Tuning a three-sided grip: a minibinder against a fungal peptidylprolyl isomerase

The target is a peptidylprolyl isomerase from Fungi, a member of an enzyme class that helps proteins fold by interconverting the two forms of the peptide bond before proline. The sequence used here may be one domain of it. The binder is an 84-residue minibinder built from helices. Every structure and every outcome below is computed: a structure prediction model judges whether each change helps binding, and nothing is measured in the lab.

Target sequence: MAVTKKIIKQGNGSDKPKQGDNVAMEYTGWFYDESKPEGKVGRRFDSSVPRGKLFEVAIGTGKVIKGWDEGIVSTDGGMSLGEKASLIITPGFPPIIPANQPLIFDVELKKINNKSA

Starting design: DEEESEEEELRRFFAKLIIPGKIKKKLRKLIEKAKNEEDYKKLKKYLKKLLKEKEGYELSEEEIEKRAEKYVKVIKKLKEKANQ

Backbone model:
Amino acid sequence: MAVTKKIIKQGNGSDKPKQGDNVAMEYTGWFYDESKPEGKVGRRFDSSVPRGKLFEVAIGTGKVIKGWDEGIVSTDGGMSLGEKASLIITPGFPPIIPANQPLIFDVELKKINNKSA
Amino acid sequence: DEEESEEEELRRFFAKLIIPGKIKKKLRKLIEKAKNEEDYKKLKKYLKKLLKEKEGYELSEEEIEKRAEKYVKVIKKLKEKANQ
Repeated sequence: MAVTKKIIKQGNGSDKPKQGDNVAMEYTGWFYDESKPEGKVGRRFDSSVPRGKLFEVAIGTGKVIKGWDEGIVSTDGGMSLGEKASLIITPGFPPIIPANQPLIFDVELKKINNKSA
Repeated sequence: DEEESEEEELRRFFAKLIIPGKIKKKLRKLIEKAKNEEDYKKLKKYLKKLLKEKEGYELSEEEIEKRAEKYVKVIKKLKEKANQ
């Protein structure tokens, strides 16, 4: 399963998370269809934004779906602090979410360990 | 029409759940291995737990039970279609 990353906003370029770092991010997720505006189908299925608190996790450790671990740590050299990107991932959960149904997440990396954007 | 709406509701709920890898693995196992009524009772119990966690205190116990029953019914139907 491949993850596609499209940068929305550049980060600082220098501070990048390593496997095991605690990261804090904002995210919003939609079903993806390339024929839709920005590929986003209808209303989001989830978002951290209305909860008013960042999503925190030890990245690169299998605590989130693989496309997030890879998209944040590895894809195109990894995200940097302050970067916002769309991650297009086909995680699959047959038969509920078909194997060929992509999801798109807008993710903004707000903190790496105790360093903030 | 009504079935499509229930499938969309389930699909959106599951999309919300899949970010944590631990929940995804447990759900996959429960769904793939479910064959008899006891298996589906275990699945329903876990879905009720997830509904409580993700929907907070906004849903009554009665509403959680109703949704979990609906989701099991839809999952059974989707598994049957996938085997055809």

In the starting model, helix 1 of the binder lies across the middle of the site. Its Leu10 and Phe14 meet target Ile96, and Phe14 also reaches target Phe93 and Ile97. Arg11 and Ala15 lie against target Phe31, while Arg12 uses its side chain to hydrogen-bond to the backbone of target Arg43 and Arg44. Lys16 sits by target Asp46. In the loop that follows, Ile19 enters a pocket lined by target Tyr27, Val64, Trp68 and Phe105, and its backbone pairs with that of target Ile65. Helix 2 places Lys24, Leu27, Arg28 and Ile31 around target Phe93, and helix 4 adds Ile75 and Leu78 near target Pro95 and Ile96. The surface is therefore largely greasy, with a charged patch at one edge. Edits are tried in turn, each on the best design so far.

The first variant carries G56S. Gly56 sits in helix 3 and has no lasting contact with the target. The predicted effect is positive, and G56S joins the running best. Ser56 does not touch the target either, and the side chain of Lys24 even loses its hydrogen bond to the backbone of target Pro91, so the contacts do not explain the gain. One possibility is that serine, less flexible than glycine, steadies the helix.

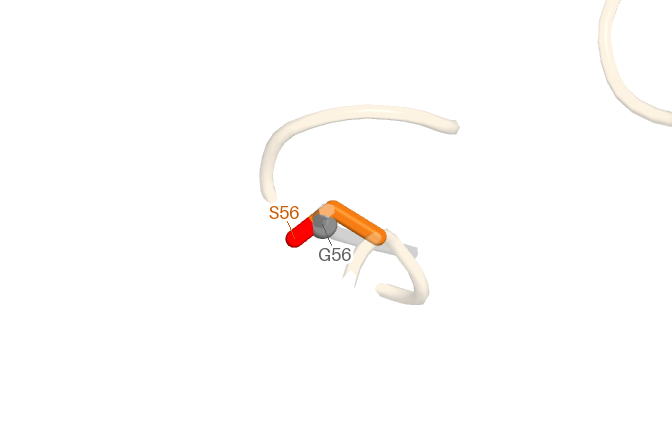
G56S in close-up, with the old side chain gray and the new one orange; target residues would be blue, but none is close enough to be drawn. These views use one predicted model apiece and draw its polar contacts as dashes; the text counts only contacts that most of the models share.

The next variant combines F14Y and K79V. Phe14, in helix 1, lies against target Phe93, Ile96 and Ile97; Lys79, in helix 4, only grazes target Pro95. This pair scores far below the running best, which stays as it was. Tyr14 keeps all three of its neighbors and Val79 still grazes Pro95, but Ile18 and Leu27 both lose touch with target Phe93, while Ile19 gains target Phe55. Tyrosine's polar hydroxyl may suit this greasy spot poorly, though the pair does not show which edit is to blame.

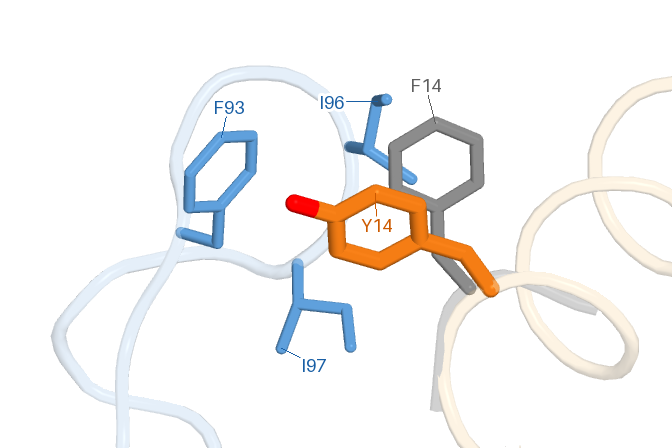
F14Y in close-up, with target Phe93, Ile96 and Ile97.

R11W and K16P come together next, both in helix 1. In the running best, Arg11 contacts target Phe31 and Ile97, and Lys16 contacts target Asp46. The combination is computed to be strongly unfavorable, and neither edit is kept. Trp11 holds on to Phe31, trades Ile97 for target Pro98, and makes a side-chain hydrogen bond to the backbone of target Ile96. Pro16 touches target Phe45 and Asp46, while Ala15 loses Phe31. The new contacts look respectable, so the likelier suspect is proline, which tends to disrupt a helix, but the two edits are not separated.

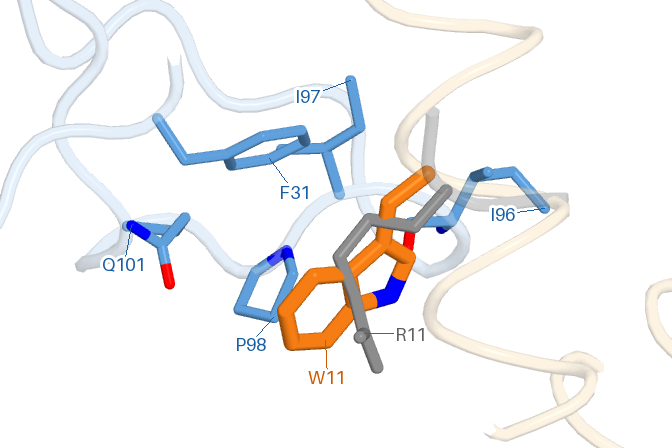
R11W in close-up, with target Phe31, Ile96, Ile97, Pro98 and Gln101.

The same two positions change again in R11M and K16S, starting once more from Arg11 against target Phe31 and Ile97, and Lys16 against target Asp46. This time predicted affinity increases, and both edits enter the running best. Met11 keeps the same two neighbors, and Ser16 meets target Phe45 as well as Asp46. Elsewhere, Arg12 now reaches Phe31, and Lys54 in helix 3 forms a salt bridge with Asp46, although it also sits near the like charge of target Arg51. An uncharged methionine probably suits Phe31 and Ile97 better than arginine does, but the gain belongs to the pair.

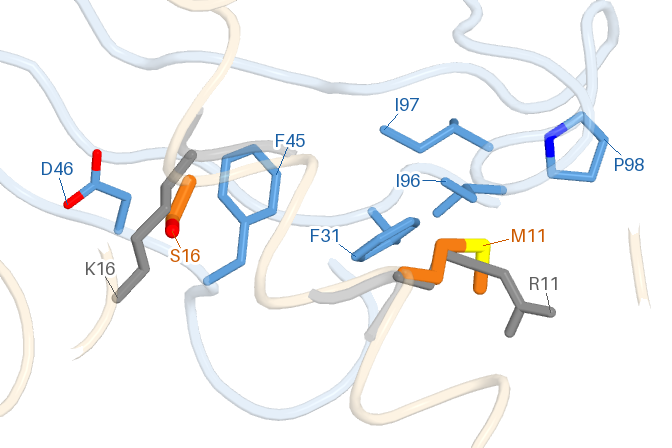
R11M and K16S in close-up, with target Phe31, Phe45, Asp46, Ile96, Ile97 and Pro98.

R12K and I18M follow. Arg12 lies against target Phe31, Arg43 and Phe45, and its side chain hydrogen-bonds to the backbone of Arg43 and Arg44, despite the like charge of Arg43 nearby. Ile18, near the end of helix 1, touches target Pro91 and Phe93. The variant ranks far lower than the running best, which is unchanged. Lys12 retains only Phe31, while Met18 keeps its two contacts and adds target Ile97. Ile19 gains Phe55 but no longer rests against Ile65. Lysine has arginine's positive charge, so charge alone evidently does not preserve the contacts at position 12; whether their loss or I18M causes the drop remains open.

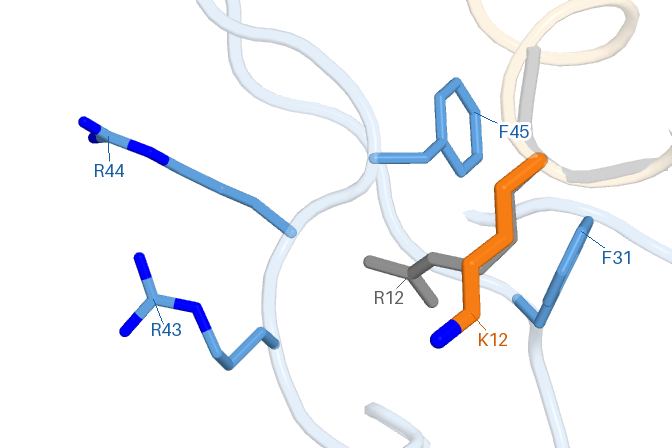
R12K in close-up, with target Phe31, Arg43, Arg44 and Phe45.

Attention moves to the turn between helices 1 and 2, with P20N and G21R. Pro20, in the loop, brushes target Lys63. Gly21, at the start of helix 2, forms a backbone-to-backbone hydrogen bond with the same lysine. The two edits together are computed to be favorable, and both are carried forward. Asn20 still does no more than brush Lys63. Arg21 keeps the backbone bond and lays its side chain along target Gly62, Lys63, Val64 and Ile65, and Ile18 gains Ile97. The probable reason is size: glycine has no side chain to offer, and arginine has a long one.

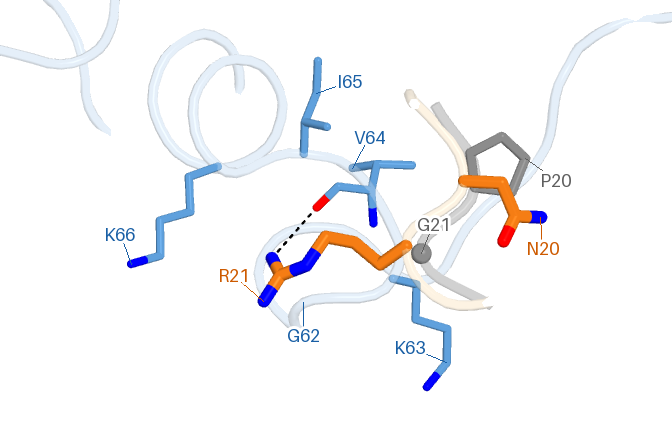
G21R and P20N in close-up, with target Gly62, Lys63, Val64, Ile65 and Lys66.

Position 14 returns in F14V, paired with K66R. Phe14 still rests against target Phe93, Ile96 and Ile97, while Lys66, in helix 4, has no lasting target contact. The variant scores level with the running best, so it is not adopted. Val14 touches the same three residues, and Arg66 makes no contact. Around them, Met11 gains Ile96, Arg12 loses Phe31 and Ile18 loses Ile97. Valine is smaller but still nonpolar, which may be enough here.

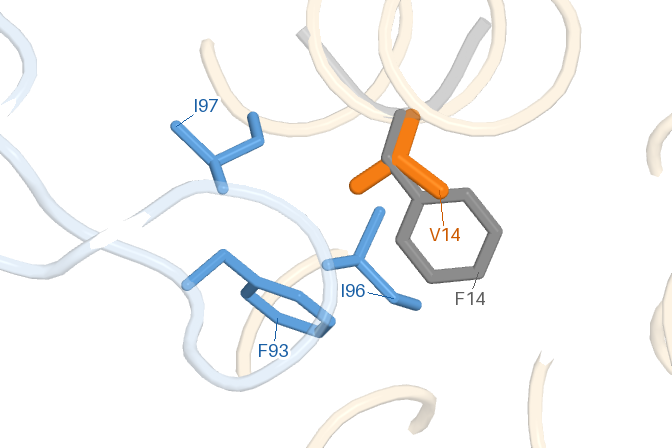
F14V in close-up, with target Phe93, Ile96 and Ile97.

A15L and K54D are tried together. Ala15, in helix 1, sits against target Phe31 and Phe45; Lys54, in helix 3, holds its salt bridge with target Asp46, close to Arg51. Predicted affinity decreases sharply, and the running best stands. Leu15 keeps Phe45 and reaches Ile97 and Leu103, but gives up Phe31. Asp54 makes no lasting contact, as expected when a negative residue replaces the positive partner of Asp46. The changes spread: Glu4 loses its salt bridge with target Arg43, and Arg12 loses both Phe31 and its bond to the Arg43 backbone, while Arg21 gains a side-chain bond to the Gly62 backbone and Ile23 gains Phe93. The two edits' shares cannot be told apart.

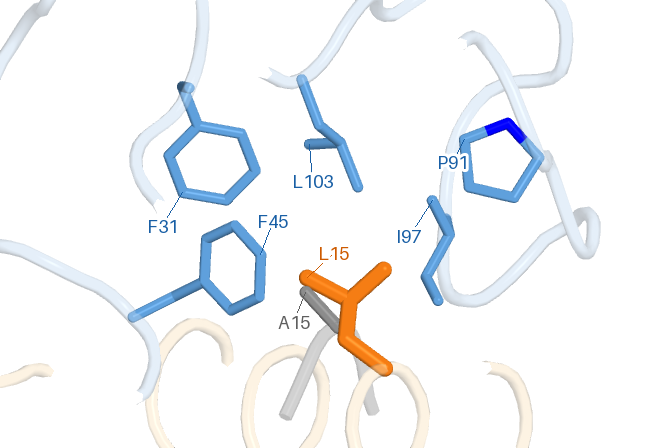
A15L in close-up, with target Phe31, Phe45, Pro91, Ile97 and Leu103.

F14V appears again, now with K24R. Phe14 has the contacts already described, and Lys24, in helix 2, lies against target Phe93. The predicted effect is close to nil, and the running best is retained. Val14 again keeps all three neighbors. Arg24 keeps Phe93, adds Pro91, and forms side-chain hydrogen bonds to the backbone of Pro91 and Gly92. Met11 gains Ile96, while Arg12 loses Phe31 and Ile18 loses Ile97. The added bonds bring no visible benefit, and the contacts do not say why.

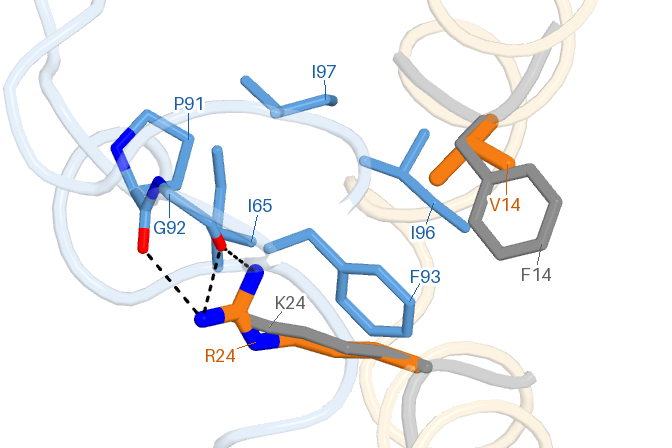
K24R and F14V in close-up, with target Ile65, Pro91, Gly92, Phe93, Ile96 and Ile97.

A15I and R28L come next. Ala15 touches target Phe31 and Phe45, and Arg28, in helix 2, touches target Phe93. This variant ranks far below the running best and is set aside. Ile15 keeps both phenylalanines and adds Ile97 and Leu103; Leu28 keeps Phe93. Met11 also gains Pro98. Yet Arg12 loses its contact with the Arg43 side and its bond to the Arg44 backbone, and Ile18 loses Pro91. A larger side chain at position 15 may crowd its surroundings, although R28L could also contribute.

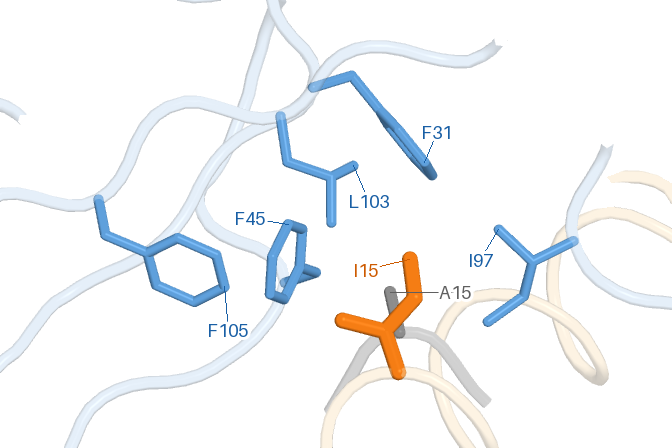
A15I in close-up, with target Phe31, Phe45, Ile97, Leu103 and Phe105.

R12T and R21V remove two arginines at once. Arg12 has its contacts with target Phe31, Arg43 and Phe45 and its side-chain bonds to the Arg43 and Arg44 backbone; Arg21 runs along Gly62 to Ile65. The result is on a par with the running best, which is kept. Thr12 retains only Phe45 and a hydrogen bond to Arg43, and Glu4 loses its salt bridge with Arg43. Val21 preserves every contact of Arg21, including the backbone bond to Lys63. That suggests position 21 does not need a charge. The pair as a whole also tolerates the loss at position 12, unless one edit offsets the other.

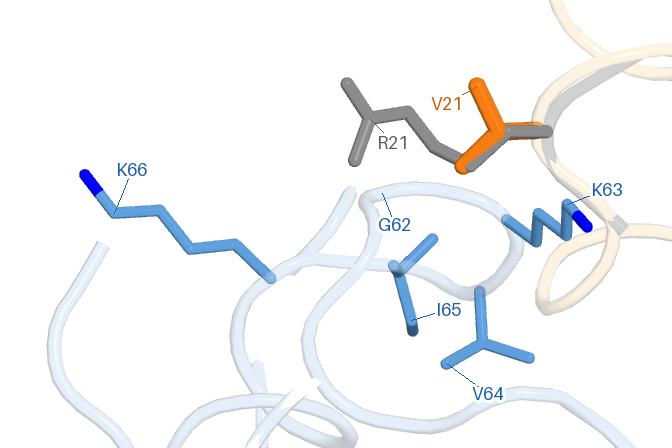
R21V in close-up, with target Gly62, Lys63, Val64, Ile65 and Lys66.

L10F and L78F enlarge two leucines. Leu10, in helix 1, meets target Ile96; Leu78, in helix 4, meets target Pro95 and Ile96. Together they are computed to be highly unfavorable, and the leucines stay. Both phenylalanines keep the old contacts, and Ala82 gains Pro95, but Met11 loses Ile97, Arg12 loses Phe31 and Ile75 loses Ile96. Two bulkier aromatic rings around one isoleucine may push neighbors away, though neither edit is tested alone.

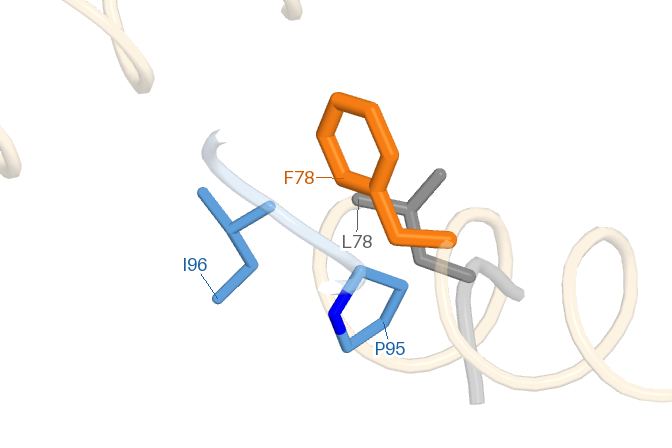
L78F in close-up, with target Pro95 and Ile96.

K41E reverses a charge in helix 3, where Lys41 has no lasting contact with the target. The variant ranks no higher and no lower in any meaningful way, and the running best does not change. Glu41 makes no contact either, which fits a position away from the interface.

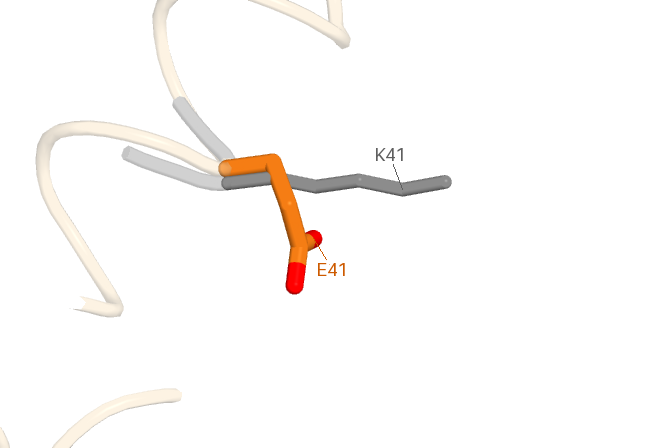
K41E in close-up; no target residue is close enough to be drawn.

F14V is now tested by itself, with Phe14 again set against target Phe93, Ile96 and Ile97. Its score is indistinguishable from that of the running best, which remains in place. Val14 holds the same three residues, Met11 gains Ile96 and Ile18 loses Ile97. With no companion edit to confuse matters, this variant indicates that a smaller nonpolar side chain is an even exchange here.

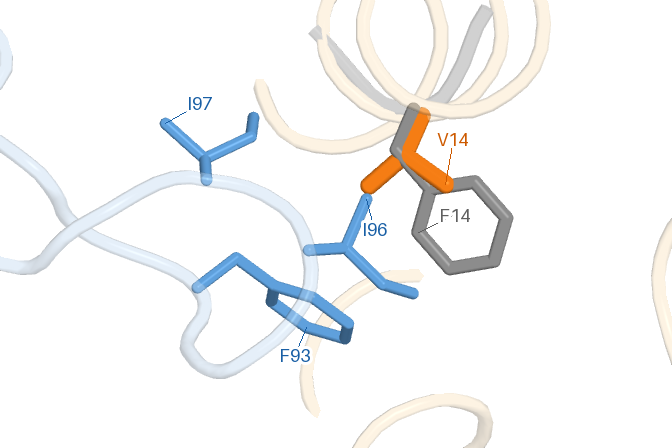
F14V in close-up, with target Phe93, Ile96 and Ile97.

E4D and L27K form the next pair. Glu4, in the loop before helix 1, holds a salt bridge with target Arg43, and Leu27, in helix 2, lies against target Phe93. The predicted effect is strongly negative, so both edits are dropped. Asp4 keeps the salt bridge, but Lys27 has no lasting contact. Phe14 loses Ile97, and Arg21 loses Gly62 and its backbone bond to Lys63, while gaining a side-chain bond to the Gly62 backbone; Ile23 picks up Phe93. A charged lysine is probably a poor substitute for leucine beside Phe93, and L27K is the likelier cause, without proof.

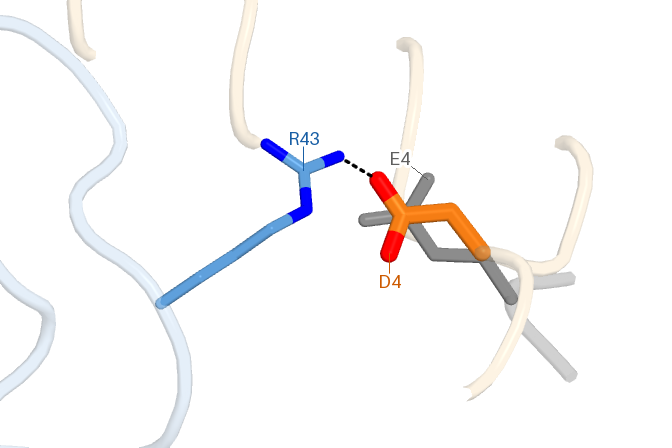
E4D in close-up, with target Arg43.

R21F and L27I are combined next. Arg21 spans target Gly62 to Ile65 and bonds through its backbone to Lys63; Leu27 rests against Phe93. The variant scores below the running best, which is left unaltered. Phe21 keeps the backbone bond but touches only Lys63 and Val64, while Ile27 keeps Phe93. Met11 trades Ile97 for Ile96, Ile18 trades Ile97 for Leu103, Arg12 loses Phe31 and Ile19 gains Phe55. Phenylalanine's rigid ring may follow this strip less well than arginine's flexible chain, but L27I is not ruled out.

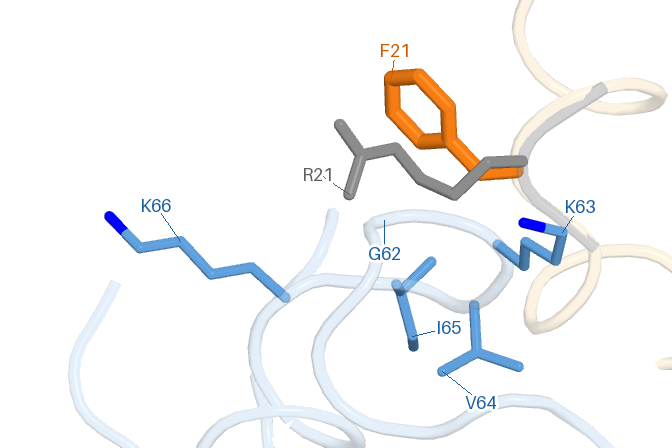
R21F in close-up, with target Gly62, Lys63, Val64, Ile65 and Lys66.

The overall best is therefore the design carrying G56S, R11M, K16S, P20N and G21R. It ranks far higher than the starting design, and its modelled interface is predicted with confidence, though whether it binds in reality is unknown.

Final design: DEEESEEEELMRFFASLIINRKIKKKLRKLIEKAKNEEDYKKLKKYLKKLLKEKESYELSEEEIEKRAEKYVKVIKKLKEKANQ

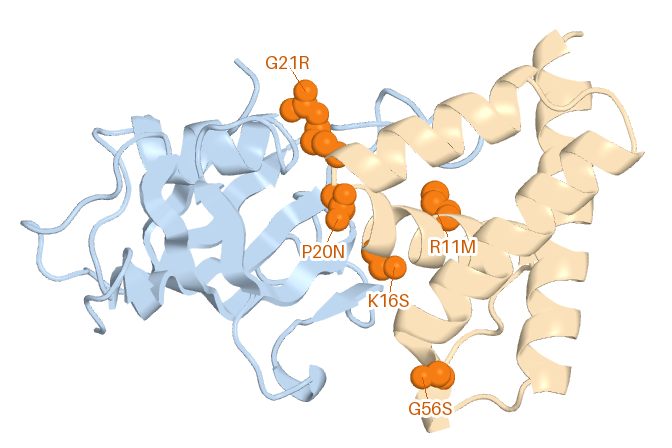
The whole final complex, with the target pale blue, the binder pale orange, and the side chains that differ from the start shown as orange spheres.

What the predictions favor for this target is a mostly nonpolar helix 1 with a few well-placed polar contacts. Position 14, facing target Phe93, Ile96 and Ile97, wants a nonpolar side chain: phenylalanine and valine come out equal, while tyrosine appears only in a losing pair. Methionine at position 11 suits Phe31 and Ile97. Alanine is the safest choice at position 15, since both larger replacements fall in poor pairs, even where they add contacts. Leucine is likewise the safer choice at positions 10, 78 and 27; lysine at 27 is best avoided beside Phe93. Ile19 fills its pocket throughout and is never itself tested.

At the edges, position 21 rewards a side chain that lies along target Gly62 to Ile65. Arginine and valine both do so, and phenylalanine reaches less of it. A positive residue at position 54 can pair with target Asp46, and an acidic one at position 4 with target Arg43. Arginine at position 12 makes many contacts, but the evidence that it is needed is mixed. Serine is accepted at position 16, where proline is a risk within the helix. Away from the target, serine at position 56 helps by itself, and position 41 tolerates either charge. The broader lesson is that added contacts do not guarantee a better prediction: an edit must also leave its neighbors in place.